The target is a lipocalin-like domain-containing protein.

Target sequence: MDSARLFGRWQAQFDAGAGGTPTQAALQLERNQQFGGSLSGTITRDAAKAQVAGDVDNGVFTLEESSDGNAITATWTGQIVEGSCGREIRGVWKSVPGHTEHDFVLRKQANWQ

Starting antibody Fv, numbered sequentially along each chain: VH: QVQLVQSGAEVKKPGSSVKVSCKASGGSIKRLQISWVRQAPGQGLEWMGWILLIFGNINYAQKFQGRVIITADESSNTAYMELNSLKSEDTAVYYCAKAEVVTNSKRPNYPSYVIDIWGQGTMVTVSS VL: DIVLTQTPLSLPVSLGDQASISCRSSQSLDEPDVDTQLHWYLQKPGQSPKLLIYKVSDRASGVPDRFSGSGSGTDFTLKISRVEAEDLGVYFCSQEKRGYPPTFGAGTKLELK

Co-folded model of the target and the binder:
Amino acid sequence: MDSARLFGRWQAQFDAGAGGTPTQAALQLERNQQFGGSLSGTITRDAAKAQVAGDVDNGVFTLEESSDGNAITATWTGQIVEGSCGREIRGVWKSVPGHTEHDFVLRKQANWQ
Amino acid sequence: QVQLVQSGAEVKKPGSSVKVSCKASGGSIKRLQISWVRQAPGQGLEWMGWILLIFGNINYAQKFQGRVIITADESSNTAYMELNSLKSEDTAVYYCAKAEVVTNSKRPNYPSYVIDIWGQGTMVTVSS
Amino acid sequence: DIVLTQTPLSLPVSLGDQASISCRSSQSLDEPDVDTQLHWYLQKPGQSPKLLIYKVSDRASGVPDRFSGSGSGTDFTLKISRVEAEDLGVYFCSQEKRGYPPTFGAGTKLELK
């Protein structure tokens, strides 16, 4: 249950891009300096970066996303895939507003990539 | 469904400080954009600053920079606004308020906001 | 900062009258990438402000259709087609143009003659 297992680079794949949204994104996760045991980081779609922060609790992964840091513009809710050794997460991404939903898969990347 | 409940009225002397609390229910304070806005008697509204705790982001209106401290505590689900070096012109009702993200027809992935949920207000009176 | 000037400051009416309130900004609120962030609030005596109209013309949930908003650039108007007793109070416009702090008009008091 240690969030440190999730630090590093991840590739996100969505089931379909919502109008103008790429189907892939790069996610960088690190220790949240403000909330110990939590995650923080960035998500990059093409050249656009957004801020993220989140938690893992009993295998449940949550992530809040903000394109400008002023408000939450998307949420991620997922599960660490059993048997993946913490390297795969599956769930649902939801936009705010509009409440568009897309399935996602997160796959942890090698550190040297 | 979010509700914001503020601490009670306060009477303060010039030069002192006040700390107003704003407890959220129906949502996590960690994930809400909370603004502080004040209203002097018979006057309009004046924005003081906002916090979005989950990212550690805090912004202050220039007028209050150096006198106001906005914080939030996840465990109590409560935001706070502290105003220091009080003067008589600081007599006002102090509101906490939550922003809502709204649709943006021009560029859907560009966020747009409106303050929509307000606490009940806290009267702070500064008098000798 | 962007100054919002409301006229009139006091608007005496009889029930059933039409009412019109003006909000003028010190600079254009038009933005190329964002819907115009001009909003209207009603504050009844002893109450906190309540959102009435957002983005110039969109009614908040539960707001009757006798309320309408219009305008662009620097000139905005709130209209009430038939004033009811529950409409009495102080109306504020506000702006949240990107890159500027939020500001509010001084208010227009809608009161009985």

All structures and binding outcomes here are computer predictions from a modelled interface, not measurements.

What happens with heavy-chain Q33->N, in CDR-H1?

The variant is predicted to bind more tightly and becomes the template, the design on which further changes are made. Glutamine and asparagine both hydrogen-bond to the backbone of target N70. The shorter asparagine may make that bond with less flexibility to give up.

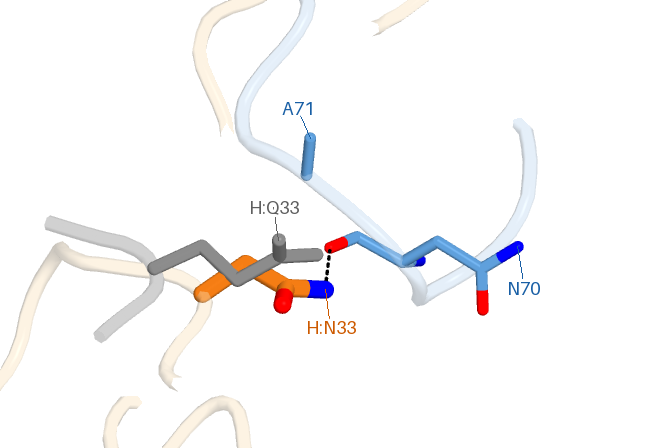
Heavy-chain Q33->N beside target N70 and A71, with the old side chain gray, the new one orange and the target's residues blue. These views use one predicted model apiece and draw its polar contacts as dashes; the text goes by what most predictions agree on, which may be fewer bonds.

How does heavy-chain R31->K in CDR-H1 fare alongside L52->H in CDR-H2?

The pair scores far below the template. R31 forms a salt bridge with target E64 and rests against I72, while L52 lies on target N70 and A71. The variant cannot be placed reliably, so its contacts are unknown. Lysine keeps the charge but lacks arginine's broad, flat tip, and histidine is more polar than leucine; either could be responsible.

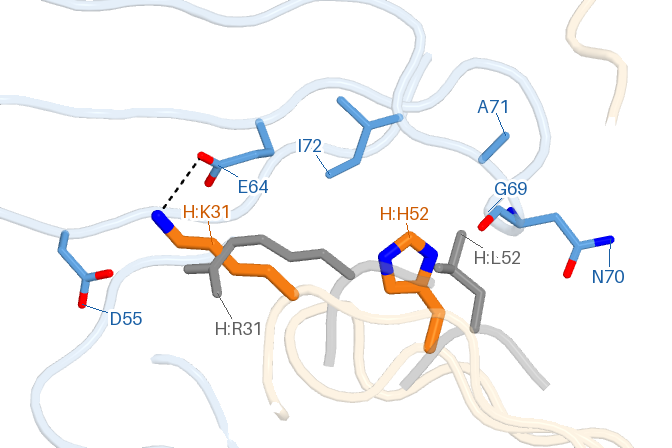
Heavy-chain R31->K and L52->H with target D55, E64 and G69 through I72.

What does heavy-chain P108->E do in CDR-H3?

Predicted binding is about the same, so the template keeps proline. Neither residue makes lasting contact with the target, which may explain why such different side chains are tolerated.

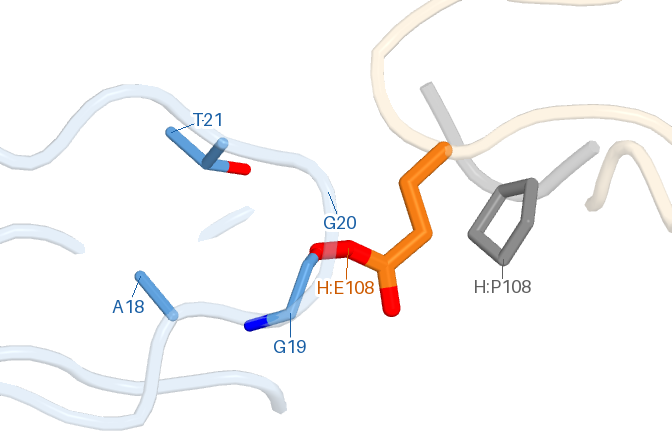
Heavy-chain P108->E with target A18 through T21.

And heavy-chain E100->M, in the same loop?

It scores about level with the template and is not kept. Neither glutamate nor methionine steadily touches the target. Heavy-chain P111 gains contact with target P97, and heavy-chain Y113 a hydrogen bond to target N70, without evident benefit.

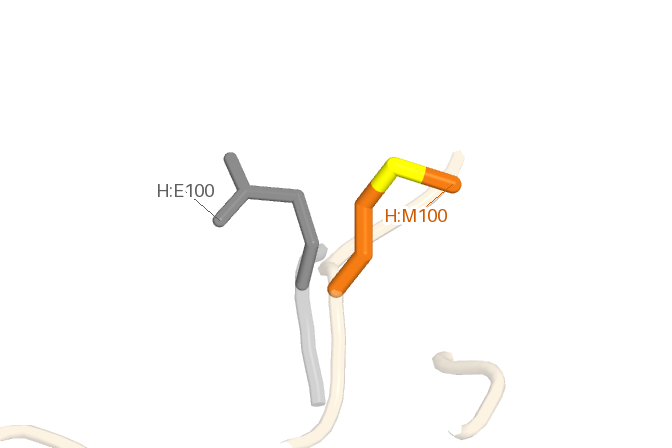
Heavy-chain E100->M, with no target residue near enough to be drawn.

What comes of heavy-chain K30->R in CDR-H1 with light-chain Y100->T in CDR-L3?

Together they are expected to make little difference, and the template stands. Arginine keeps lysine's contact with target F35 and adds a salt bridge to D55, while the light-chain position has no steady contact either way. An extra salt bridge need not pay, since both charges must shed water to form it.

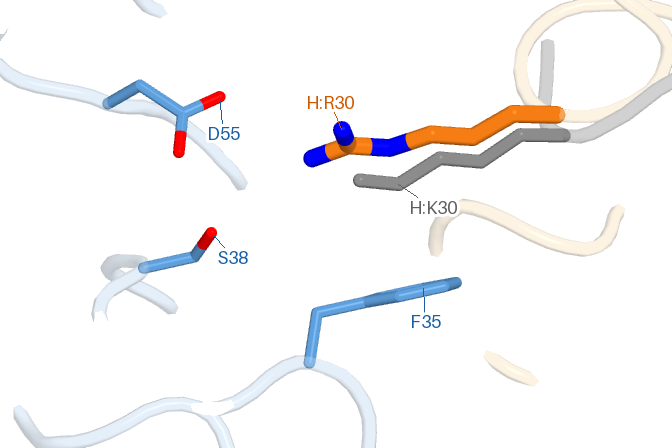
Heavy-chain K30->R with target F35, S38 and D55.

What if heavy-chain L52->G is paired with T103->R in CDR-H3?

This is predicted to weaken binding greatly, and no dependable complex emerges. Glycine removes the side chain that covers target N70 and A71, while arginine puts bulk and charge where threonine only grazes target P97 and G98. Losing the leucine is a plausible cause, but the two effects cannot be separated.

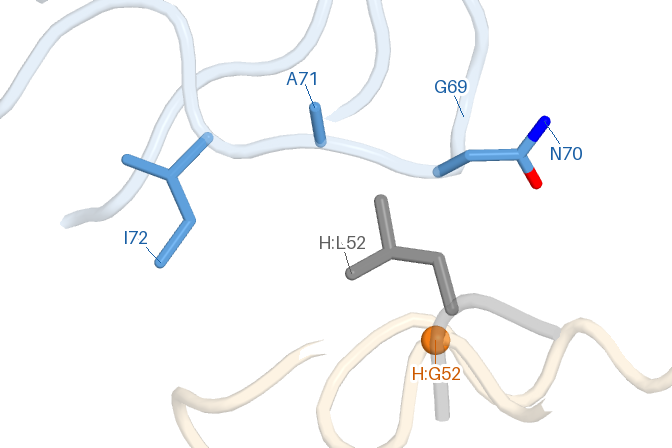
Heavy-chain L52->G with target G69 through I72.

How do heavy-chain K30->R and E100->M behave together?

They score far below the template, although each appeared earlier in a neutral variant. R30 still meets target F35, this time without the D55 salt bridge, M100 has no steady contact, and heavy-chain V101 gains contact with target V96. These contacts do not explain the drop, but it warns that tolerated changes may not combine safely.

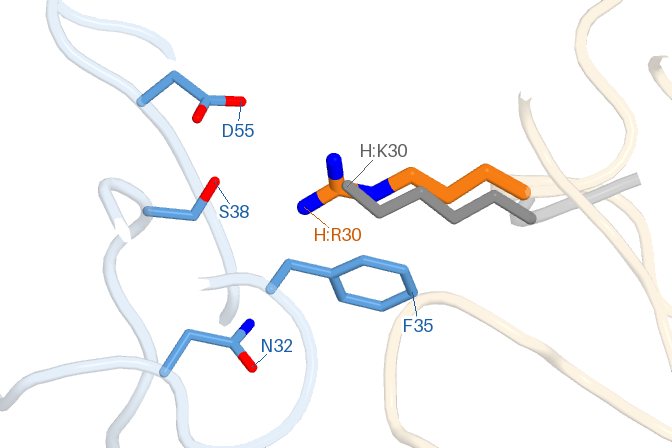
Heavy-chain K30->R with target N32, F35, S38 and D55.

What about heavy-chain R31->Y with N57->Q in CDR-H2?

The variant is predicted to bind much more weakly, and its position on the target is uncertain. Tyrosine cannot replace arginine's salt bridge to target E64. N57 hydrogen-bonds to target Q51 and the backbone of G69, and the longer glutamine may overshoot them. Either change, or both, could account for the loss.

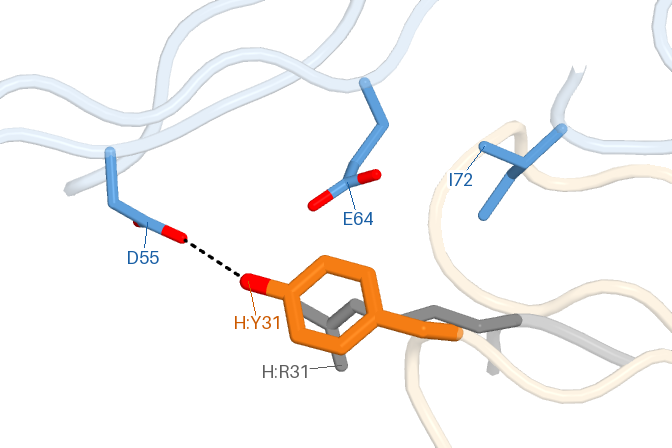
Heavy-chain R31->Y with target D55, E64 and I72.

What does heavy-chain N57->G do alone?

It is expected to hurt badly and gives no reliable binding geometry. Glycine has no side-chain amide to offer target Q51 and G69, and may also loosen the loop. As the only change, it points directly to N57 as important in the model.

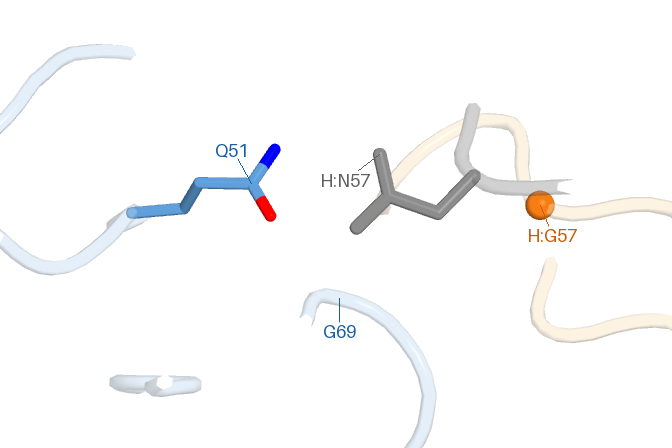
Heavy-chain N57->G with target Q51 and G69.

How does heavy-chain L53->N, in CDR-H2, compare?

It scores below the template. Both side chains lie against target F35, and heavy-chain R31 gains some packing with target E64. The contact with F35 survives, but a polar amide is probably a poorer partner for an aromatic ring than leucine is.

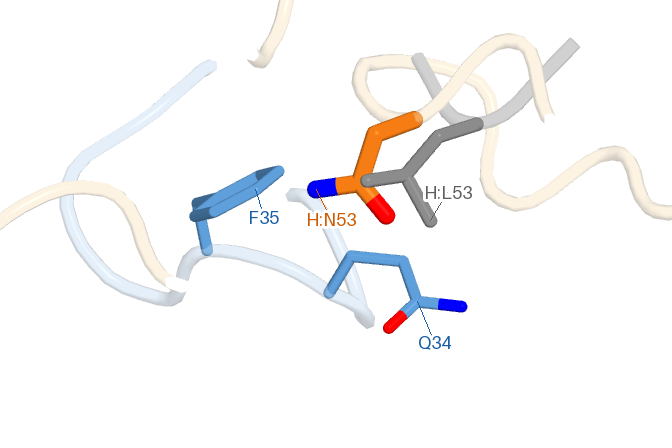
Heavy-chain L53->N with target Q34 and F35.

What follows from heavy-chain F55->L in CDR-H2 plus V101->P in CDR-H3?

Much weaker binding is predicted, with no trustworthy placement on the target. F55 spreads over target strand residues Q51, V52, A53, E65 and S66, a surface that the smaller leucine may not cover. V101 sits against target P97, and proline could distort the antibody loop there. Neither change is isolated by this variant.

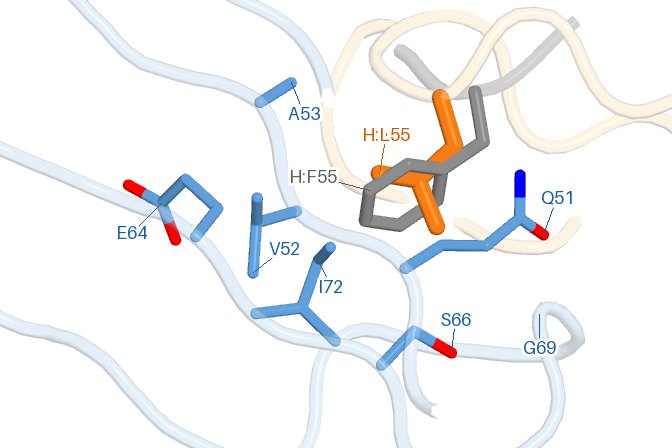
Heavy-chain F55->L with target residues including Q51, V52, A53 and S66.

What happens when heavy-chain L52->V accompanies L53->N?

The pair is expected to hurt greatly. Valine touches target N70 but no longer A71, while N53 stays on target F35. Nearby contacts shift: heavy-chain K30 and R31 gain salt bridges to target D55, and K30 a hydrogen bond to target S38, but R31 leaves target I72 and heavy-chain I54 leaves target E64. Because L53->N alone costs less, the shorter side chain at 52 probably adds to the loss.

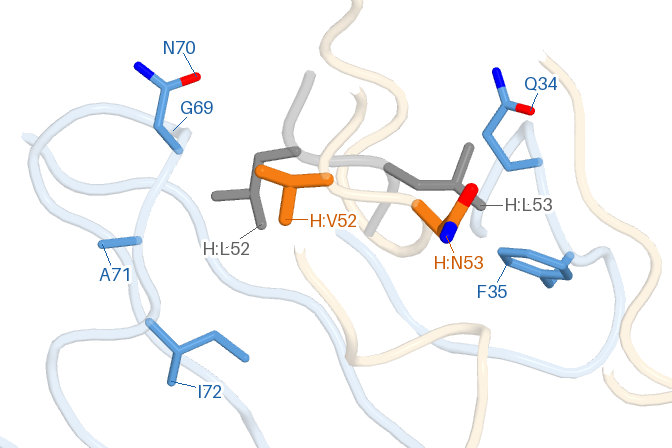
Heavy-chain L52->V and L53->N with target Q34, F35 and G69 through I72.

How does heavy-chain R31->F fare with P111->L in CDR-H3?

This variant falls far below the template in predicted binding. Phenylalanine lies against target E64 and I72 but forms no salt bridge, and leucine keeps proline's contact with target T73. The lost charge pairing is a likely contributor, though replacing proline could also alter the loop's shape.

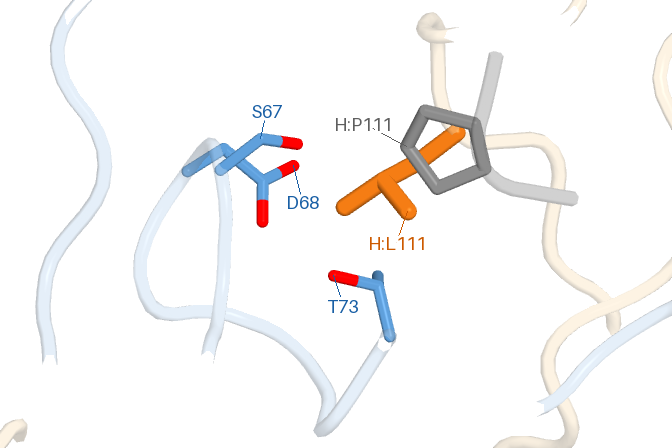
Heavy-chain P111->L with target S67, D68 and T73.

What is the effect of heavy-chain V101->R?

It is predicted to weaken binding sharply, leaving no convincing model of the complex. Valine offers a compact, nonpolar surface to target P97. A long, charged arginine presumably fits that spot poorly.

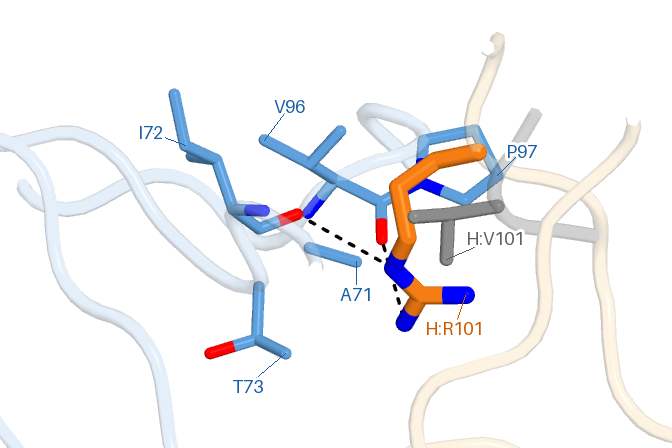
Heavy-chain V101->R with target A71, I72, T73, V96 and P97.

What about heavy-chain N109->D in CDR-H3 with light-chain Q37->E in CDR-L1?

The pair is predicted to strengthen binding, and both changes enter the template. N109 only brushes target S67, and D109 has no steady contact, nor does light-chain position 37 before or after. Direct contacts therefore do not explain the gain. Both changes turn an amide into an acid, perhaps affecting loop shape or longer-range electrostatics, and neither can be credited alone.

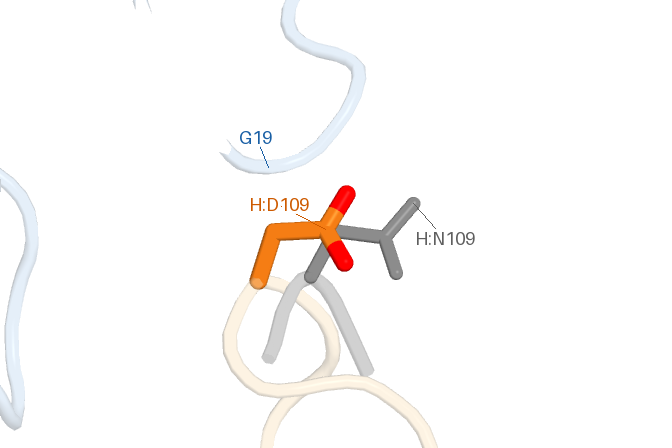
Heavy-chain N109->D with target G19.

How does heavy-chain L52->F turn out?

It scores below the new template and is dropped. Phenylalanine keeps leucine's contacts with target N70 and A71 and extends to G69 and I72, while the backbone of heavy-chain G56 gains a hydrogen bond to target Q34. Touching more need not mean fitting better, and the ring may crowd this target loop.

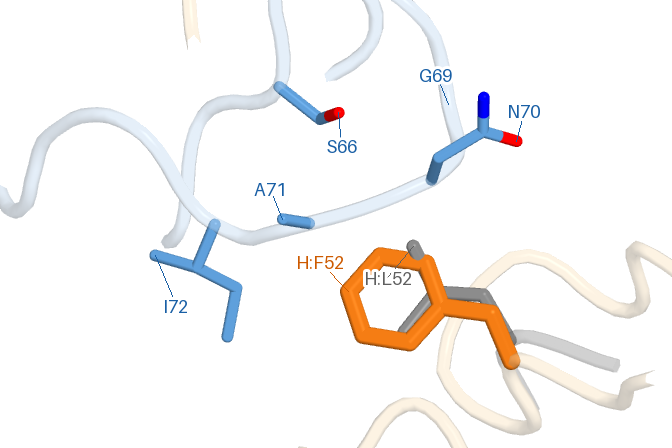
Heavy-chain L52->F with target S66 and G69 through I72.

Which design comes out on top?

It carries heavy-chain Q33->N and N109->D with light-chain Q37->E. It is predicted to bind much more tightly than the starting antibody, with moderate confidence in the modelled interface.

Its sequence: VH: QVQLVQSGAEVKKPGSSVKVSCKASGGSIKRLNISWVRQAPGQGLEWMGWILLIFGNINYAQKFQGRVIITADESSNTAYMELNSLKSEDTAVYYCAKAEVVTNSKRPDYPSYVIDIWGQGTMVTVSS VL: DIVLTQTPLSLPVSLGDQASISCRSSQSLDEPDVDTELHWYLQKPGQSPKLLIYKVSDRASGVPDRFSGSGSGTDFTLKISRVEAEDLGVYFCSQEKRGYPPTFGAGTKLELK

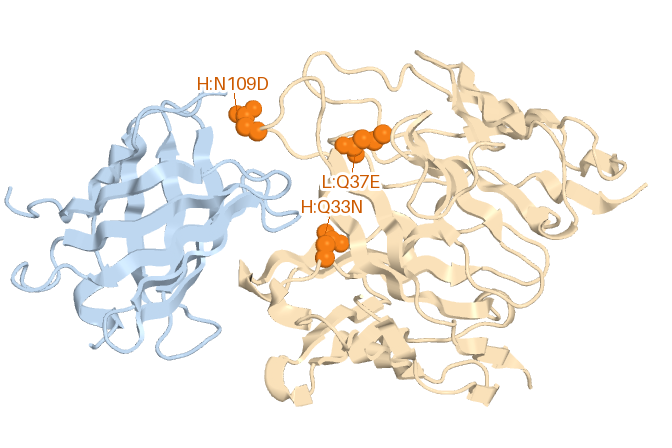
The whole final complex, with the target pale blue, the antibody pale orange and the side chains that differ from the start as orange spheres.

What does this target want from a binder?

The predictions favor a nonpolar heavy-chain CDR-H2 with closely fitted side chains. Leucine is preferred at 52, against target N70 and A71, and at 53, against target F35. Heavy-chain I54 and the aromatic F55 cover the target's strands around A53, and in CDR-H3 the small, nonpolar V101 suits target P97.

Around this core they favor short amides: heavy-chain N33 for the backbone of target N70, and heavy-chain N57 for target Q51 and G69. Heavy-chain R31 pairs with target E64 and seems worth keeping, though it, like F55, is only ever replaced alongside another change. Heavy-chain Y113 and light-chain R98 engage target D68, and heavy-chain W50 meets target N70, but these are untested.

The predictions argue against shrinking or enlarging heavy-chain L52, making L53 polar, removing the side chain of N57, putting a large charged residue at V101, or combining K30->R with E100->M. The predicted gains come from modest changes that preserve the core contacts.